User: A proline sits beside a tyrosine in the helical site on my target, an HTH MarR-type domain-containing protein from Bacillales.

The target sequence is: MAISKDRSIGFASVRTSKKMSRTINFYLKSYNITSEQWSVLRTLSEHDHISQKELSIRADKDQATLTKILDLLEKSEVIKRKVNPSDRRSFLIMITEKGKKLVEEVAPYLEEIFSKIINGIDEESLHIYLKVLQQIEDNADSLLEDVNN

My starting 93-residue minibinder is: DRELERFLRRFLARLREFRAALERYGEAARRGDREAIREIKRAYRGAREAFSPLVDDESLRQRYIELRDRDPEASALLREFSRALALARRILQ

Predicted starting complex, target first:
């Protein structure tokens, strides 16, 4: 049994996430995007023509962070924004043809990088890992819900 | 660029084998046929091995990126691989 759940489970989870992010960013340099930019662009490629509010929910990013990412992606011409015809105070976010090409090129490249990251871990262990992550998220959500009640 | 041409030729050949395996064995694999699943996984591994130099070799990767900006066939190759991978996931889930 670990000495402390905080020091074992908590620290290891954060450290692993940081190491994966650094690795992904290193390989994404070839495409001049960050892992956070990729997350937003990938989400938009699956759900085109959506509001920034909907995109923030799907990409799990707050509005301020998402605005900065969208500004960078628009400067790179992989997305664009237009006024929502149904609500002139909001924008619809769209992926461009350049963005679609980038997603299709980067996706298999990142899949191979992730294959290397999980090398030596069997499929059953990865399945259990995903299940455990979901349970931890559900428990965390429940604790925050209880506090607010 | 002989090294890049060799990579593209080898990767294209393995990608074609992977797509052919998906076409030939896909329905049986979706129903759980073990031999069909094994054939798709074998072809997938071959395509993945042929793709690996783009991940492993930064110099080769940069030369590929430069080529695909001006060569529609090189550009289409990664899109075809991306679509084959998506199909394989749907079949084997």
């Amino acid at each position: 049994m670990a000495i402390s759940k905080d020091r074992s489970i908590g620290f290891a989870s954060v450290r692993t996430s940081k190491k994966m992010s650094r690795t992904i960013n290193f390989y994404l340099k070839s495409y001049n995007i960050t892992s956070e930019q990729w997350s937003v662009l990938r989400t938009l490629s699956e759900h085109d023509h959506i509001s920034q509010k909907e995109l923030s929910i799907r990409a799990d990013k707050d509005q301020a962070t998402l605005t900065k990412i969208l500004d960078l992606l628009e400067k790179s011409e992989v997305i664009k924004r237009k006024v929502n015809p149904s609500d002139r105070r909001s924008f619809l976010i769209m992926i461009t043809e350049k963005g679609k090409k980038l997603v299709e090129e980067v996706a298999p490249y990142l899949e191979e990088i992730f294959s290397k990251i999980i090398n030596g871990i069997d499929e059953e262990s990865l399945h259990i890992y995903l299940k455990v992550l979901q349970q931890i998220e559900d428990n965390a959500d429940s604790l925050l819900e209880d506090v607010n009640n | 660029d002989r090294e890049l041409e060799r990579f593209l030729r080898r990767f294209l050949a393995r990608l074609r084998e992977f797509r052919a395996a998906l076409e030939r064995y896909g329905e049986a694999a979706r129903r759980g046929d073990r031999e069909a699943i094994r054939e798709i996984k074998r072809a997938y591994r071959g395509a993945r091995e042929a793709f690996s130099p783009l991940v492993d070799d930064e110099s080769l990767r940069q030369r590929y990126i430069e080529l695909r900006d001006r060569d529609p066939e090189a550009s289409a190759l990664l899109r075809e691989f991306s679509r084959a991978l998506a199909l394989a996931r749907r079949i084997l889930q």

How do they meet?

Reply: That proline, target P108, lies against binder F51, F81, S82 and L85. Nearby, binder arginines pair with target glutamates. All structures and binding outcomes here are computed, and none has been measured.

User: If I replace L with W at position 85, where the binder touches that proline, does binding suffer?

Reply: No, it is predicted to hold steady. W85 rests on target E111 instead, while binder R79 and R89 lose salt bridges to target E104 and E111. The starting design remains the baseline, the best so far, on which each mutant is built.

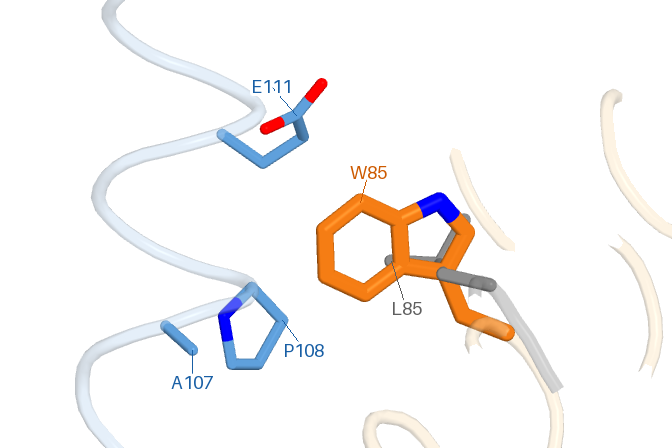
L to W at position 85, with the old side chain gray, the new one orange and target A107, P108 and E111 blue. Each close-up shows one of several predicted models, with close polar atoms joined by dashes; the description keeps to bonds found in a majority of the models.

User: Should I prioritize R to S at position 68? The arginine forms a salt bridge with target E105.

Reply: No, predicted binding falls. The mutant has no reliable bound arrangement, perhaps because serine lacks the reach and charge to pair with that glutamate.

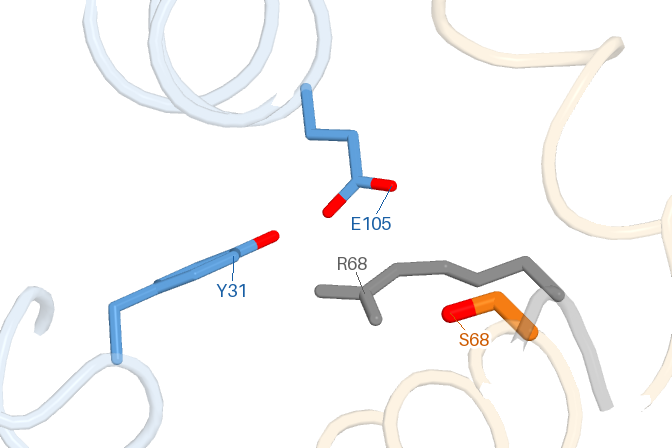
R to S at position 68, with target Y31 and E105.

User: Tag I to F at position 65 as better, worse or tie. The isoleucine, on helix 3, touches target S30 and Y31.

Reply: Better, by a large predicted margin. F65 keeps both contacts and reaches target Y109, while binder R61 and R68 settle against target Y27 and Y31. An aromatic ring probably fills this tyrosine-rich patch more fully. F65 joins the baseline.

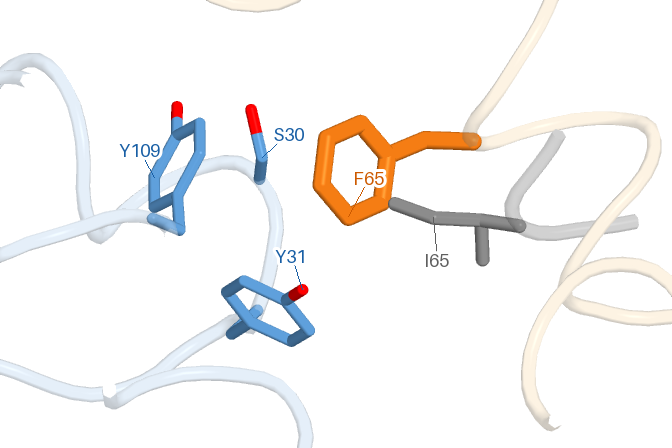
I to F at position 65, with target S30, Y31 and Y109.

User: Would binding suffer with F to Y at position 51? This helix 2 ring lies against target P108, Y109 and E112.

Reply: Yes, it is expected to suffer. Y51 keeps those contacts and hydrogen bonds to the backbone of target Y109, so its own contacts don't explain the loss. Binder R79 does approach target K101, a possible repulsion.

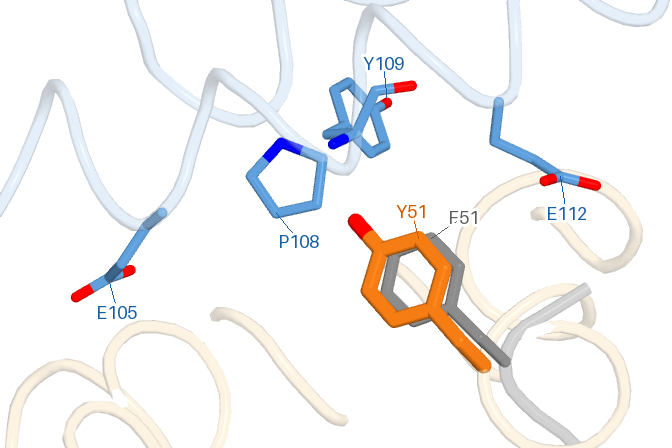
F to Y at position 51, with target E105, P108, Y109 and E112.

User: Is V to K at position 55 with F to S at position 65 a priority? V55 touches target Y27, Y109, E112, I113 and K116, and F65 touches target S30, Y31 and Y109.

Reply: No, predicted binding falls sharply, and no dependable pose emerges. Putting a charge among hydrophobic groups and removing the ring could each be responsible.

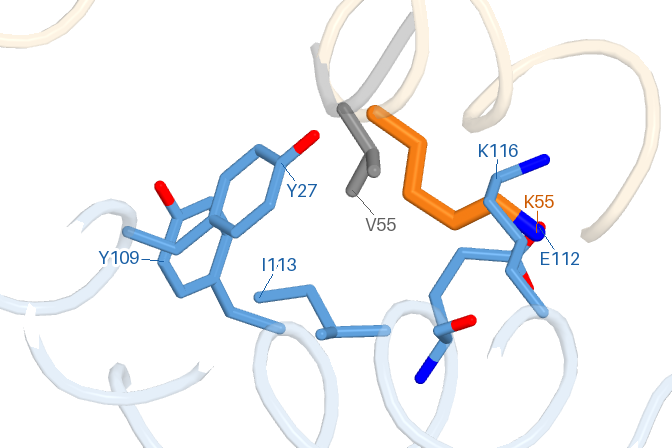
V to K at position 55, overlaid on the baseline pose with target Y27, Y109 and I113.

User: How would you tag R to H at position 79? This helix 4 arginine touches target K101 and E104 and pairs with E105.

Reply: Far worse, as modelled. H79 hydrogen bonds to target E104 and E105, but the salt bridge is gone. A mostly neutral histidine probably complements these acids poorly.

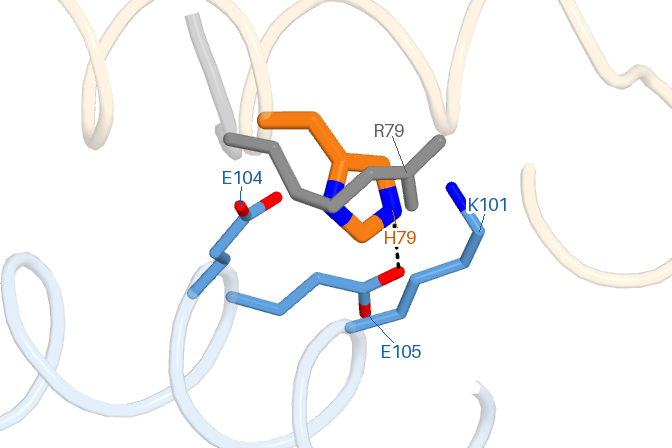
R to H at position 79, with target K101, E104 and E105.

User: Does binding suffer with V to I at position 55 and L to M at position 78? V55 sits among target Y27, Y109, E112, I113 and K116, and L78 touches target E105.

Reply: No, predicted binding improves. I55 keeps the same neighbours, and M78 adds target P108. Fuller hydrophobic packing is plausible, though neither replacement can take sole credit. Both enter the baseline.

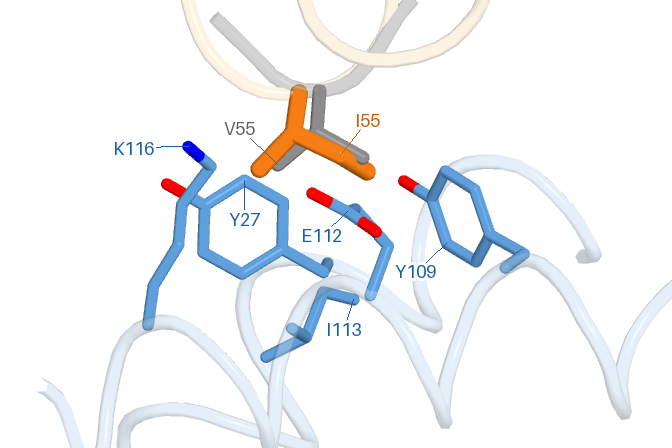
V to I at position 55, with target Y27, Y109, E112, I113 and K116.

User: Should I favor E to K at position 27 with F to I at position 65? Binder E27 has no lasting target contact, while F65 meets target S30, Y31 and Y109.

Reply: No, computed binding drops steeply. I65 touches only target S30, and K27 stays out of the interface, so lost packing against the tyrosines is the likelier cause.

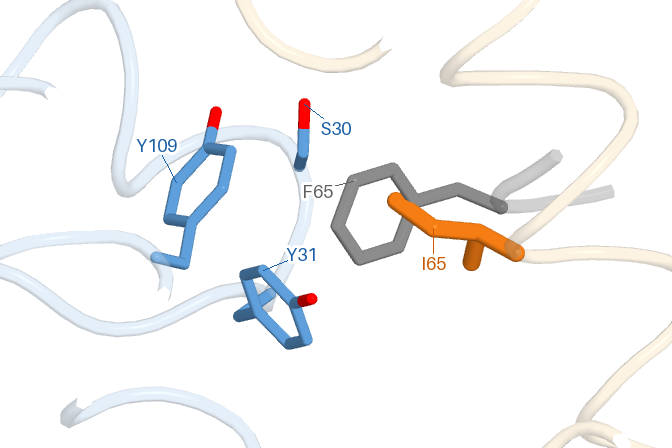
F to I at position 65, with target S30, Y31 and Y109.

User: Better, worse or tie for L to F at position 60 with F to I at position 65? L60 makes no consistent contact, and F65 sits at target S30, Y31 and Y109.

Reply: Much worse in the prediction, with no trustworthy placement. A ring at position 60 apparently cannot stand in for one at 65.

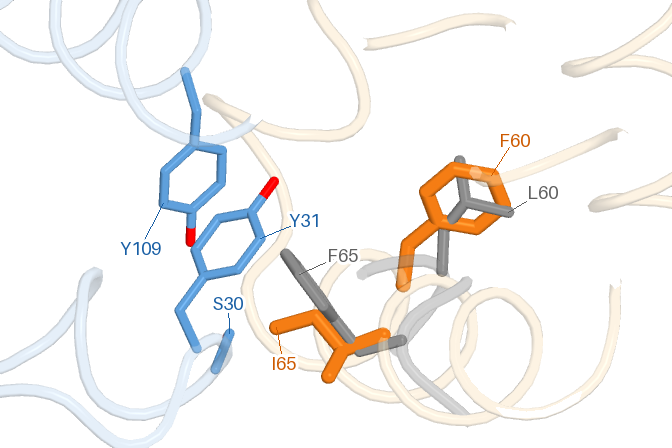
F to I at position 65 and L to F at position 60, overlaid on the baseline pose with target S30, Y31 and Y109.

User: Would R to L at position 61 with R to H at position 68 hurt binding? R61 lies on target Y27 and Y109, and R68 touches target Y31 and pairs with E105.

Reply: Yes, predicted binding suffers greatly, and the pose is uncertain. Arginine offers both a long packing surface and a charge, which these replacements probably cannot match.

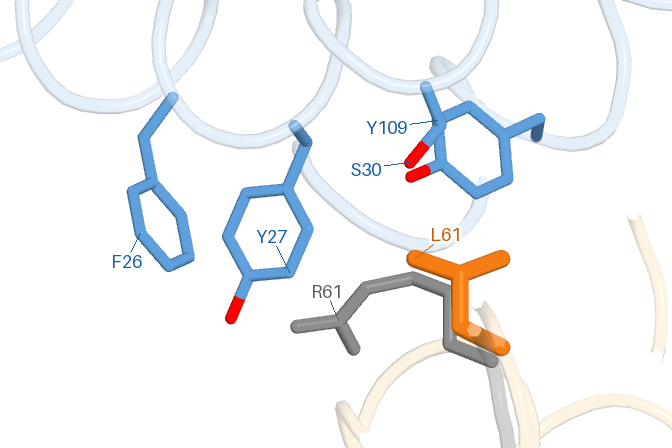
R to L at position 61, overlaid on the baseline pose with target F26, Y27, S30 and Y109.

User: Should I prioritize R to P at position 61 with M to L at position 78? R61 contacts target Y27 and Y109, and M78 contacts target E105 and P108.

Reply: No, expected binding falls a long way, with no clear docking. Earlier baselines tolerate L78, so suspicion falls on the proline, which may distort helix 3.

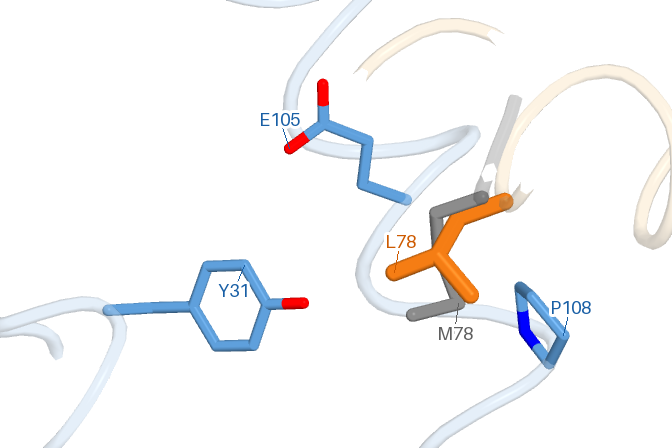
M to L at position 78, with target Y31, E105 and P108.

User: Tag S to R at position 52 with R to Y at position 79. S52 hydrogen bonds to target K116, and R79 touches target K101 and E104 and pairs with E105.

Reply: Far worse, by prediction. R52 gains a salt bridge to target E112, but Y79 loses target E105 and binder M78 leaves target P108. As with histidine, the missing charge at position 79 may matter.

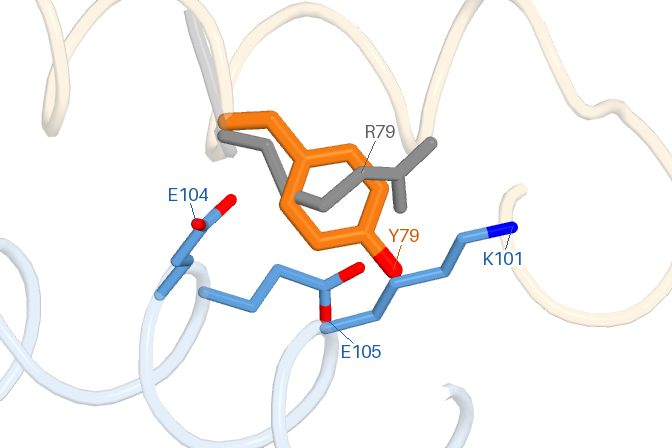
R to Y at position 79, with target K101, E104 and E105.

User: Does binding suffer with R to S at position 68 and S to A at position 82? R68 meets target Y31 and E105. S82 touches target P108 and hydrogen bonds to the E104 backbone.

Reply: Yes, modelled binding suffers badly, leaving no reliable pose. Neither the salt bridge nor that side-chain hydrogen bond can form, and both losses may contribute.

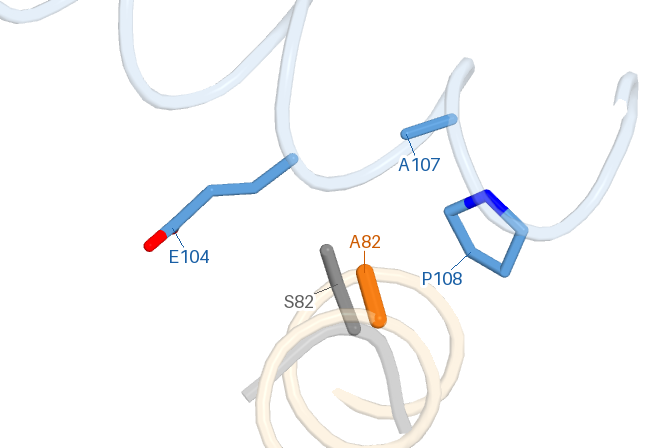
S to A at position 82, overlaid on the baseline pose with target E104, A107 and P108.

User: Is S to T at position 75 with F to N at position 81 worth prioritizing? S75 grazes target E105, and F81 rests on target P108.

Reply: No, predicted binding is much weaker. T75 sits against target E105, but N81 hardly reaches the proline. Losing the nonpolar ring there is the likely cost.

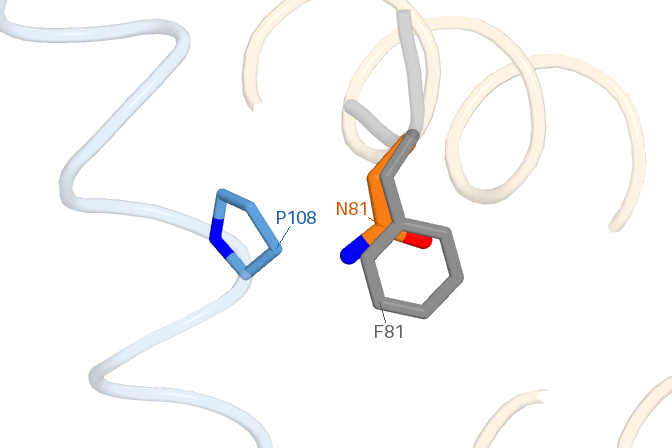
F to N at position 81, with target P108.

User: Which tag fits F to I at position 65 alone? The ring touches target S30, Y31 and Y109.

Reply: Worse, by a wide computed margin. I65 keeps target S30 and Y31 but misses Y109, and new hydrogen bonds from binder R61 and Q62 apparently cannot compensate. This isolates the value of F65.

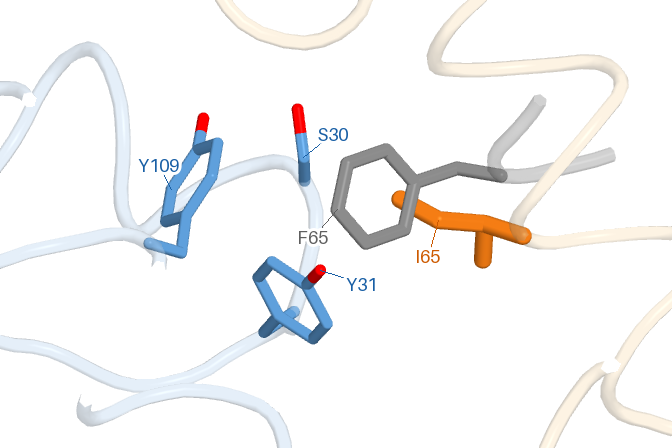
F to I at position 65, with target S30, Y31 and Y109.

User: Would binding suffer with M to E at position 78? The methionine lies against target E105 and P108.

Reply: Yes, the predicted loss is large, with no convincing pose. The new carboxylate is probably repelled by target E105.

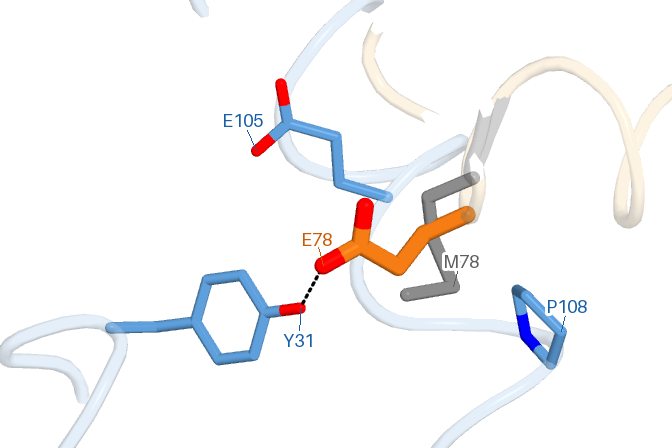
M to E at position 78, with target Y31, E105 and P108.

User: Should I prioritize F to Y at position 51 with F to Y at position 81? Both rings touch target P108, and F51 also meets target Y109 and E112.

Reply: Yes, predicted binding rises, and both join the baseline. The rings keep their contacts, Y51 hydrogen bonds to the backbone of target Y109, and binder M78 loosens its packing. Y51 alone does worse on an earlier baseline despite that same bond, so the gain may depend on Y81 or on I55 and M78. The contacts don't settle it.

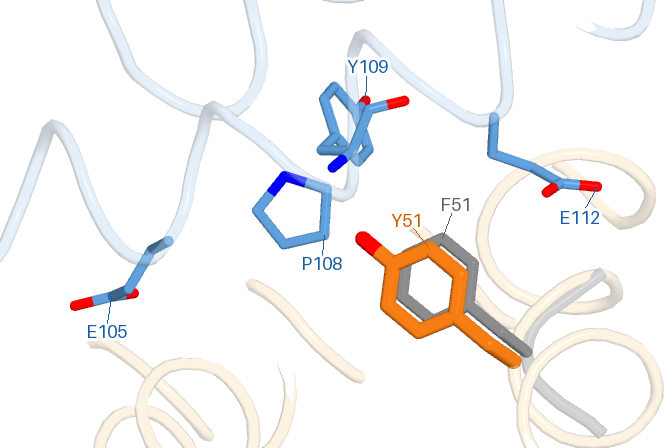
F to Y at position 51, with target E105, P108, Y109 and E112.

User: Tag M to K at position 78 with R to K at position 83. M78 now just brushes target E104, E105 and P108, and R83 pairs with target E104.

Reply: Far worse, as computed, with no dependable placement. Lysine may be costly to bury at 78 or pair less well at 83, but the two effects cannot be separated.

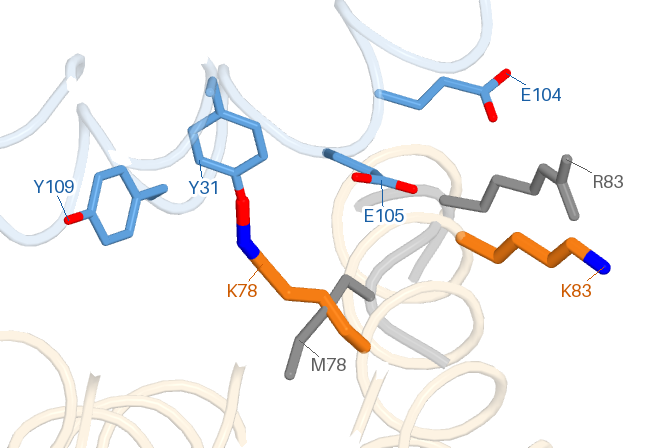
M to K at position 78 and R to K at position 83, with target Y31, E104, E105 and Y109.

User: Which design is best overall?

Reply: The one carrying Y51, I55, F65, M78 and Y81. It has a confidently modelled interface and is predicted to bind far better than the start.

Its sequence is: DRELERFLRRFLARLREFRAALERYGEAARRGDREAIREIKRAYRGAREAYSPLIDDESLRQRYFELRDRDPEASALMREYSRALALARRILQ

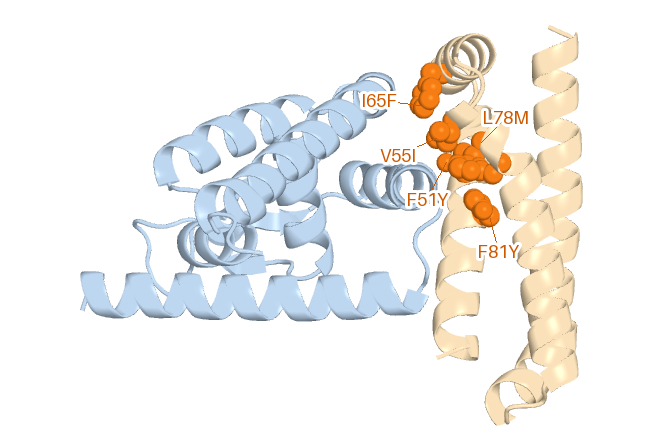
The final complex, with the target pale blue, the binder pale orange and side chains that differ from the start as orange spheres.

User: What does this target want from a binder?

Reply: The predictions favor an aromatic, hydrophobic centre with charged edges. The clearest preference is phenylalanine at binder position 65, against target Y31 and Y109. Binder I55 and R61 extend that packing to target Y27. Target P108 suits rings at binder positions 51 and 81, with S82 alongside. The two tyrosines are supported only as a pair, as are I55 and M78.

At the edges, the predictions favor binder R68 and R79 facing target E105. Binder R83, R48 and D56 also pair with target E104, E112 and K116, respectively, though none is tested alone.

They argue against isoleucine at 65, glutamate at 78 and losing the arginine at 68 or 79. Paired replacements also cast doubt on proline at 61, asparagine at 81 and lysine at 55 or 78. An extra hydrogen bond does not by itself mean better predicted binding.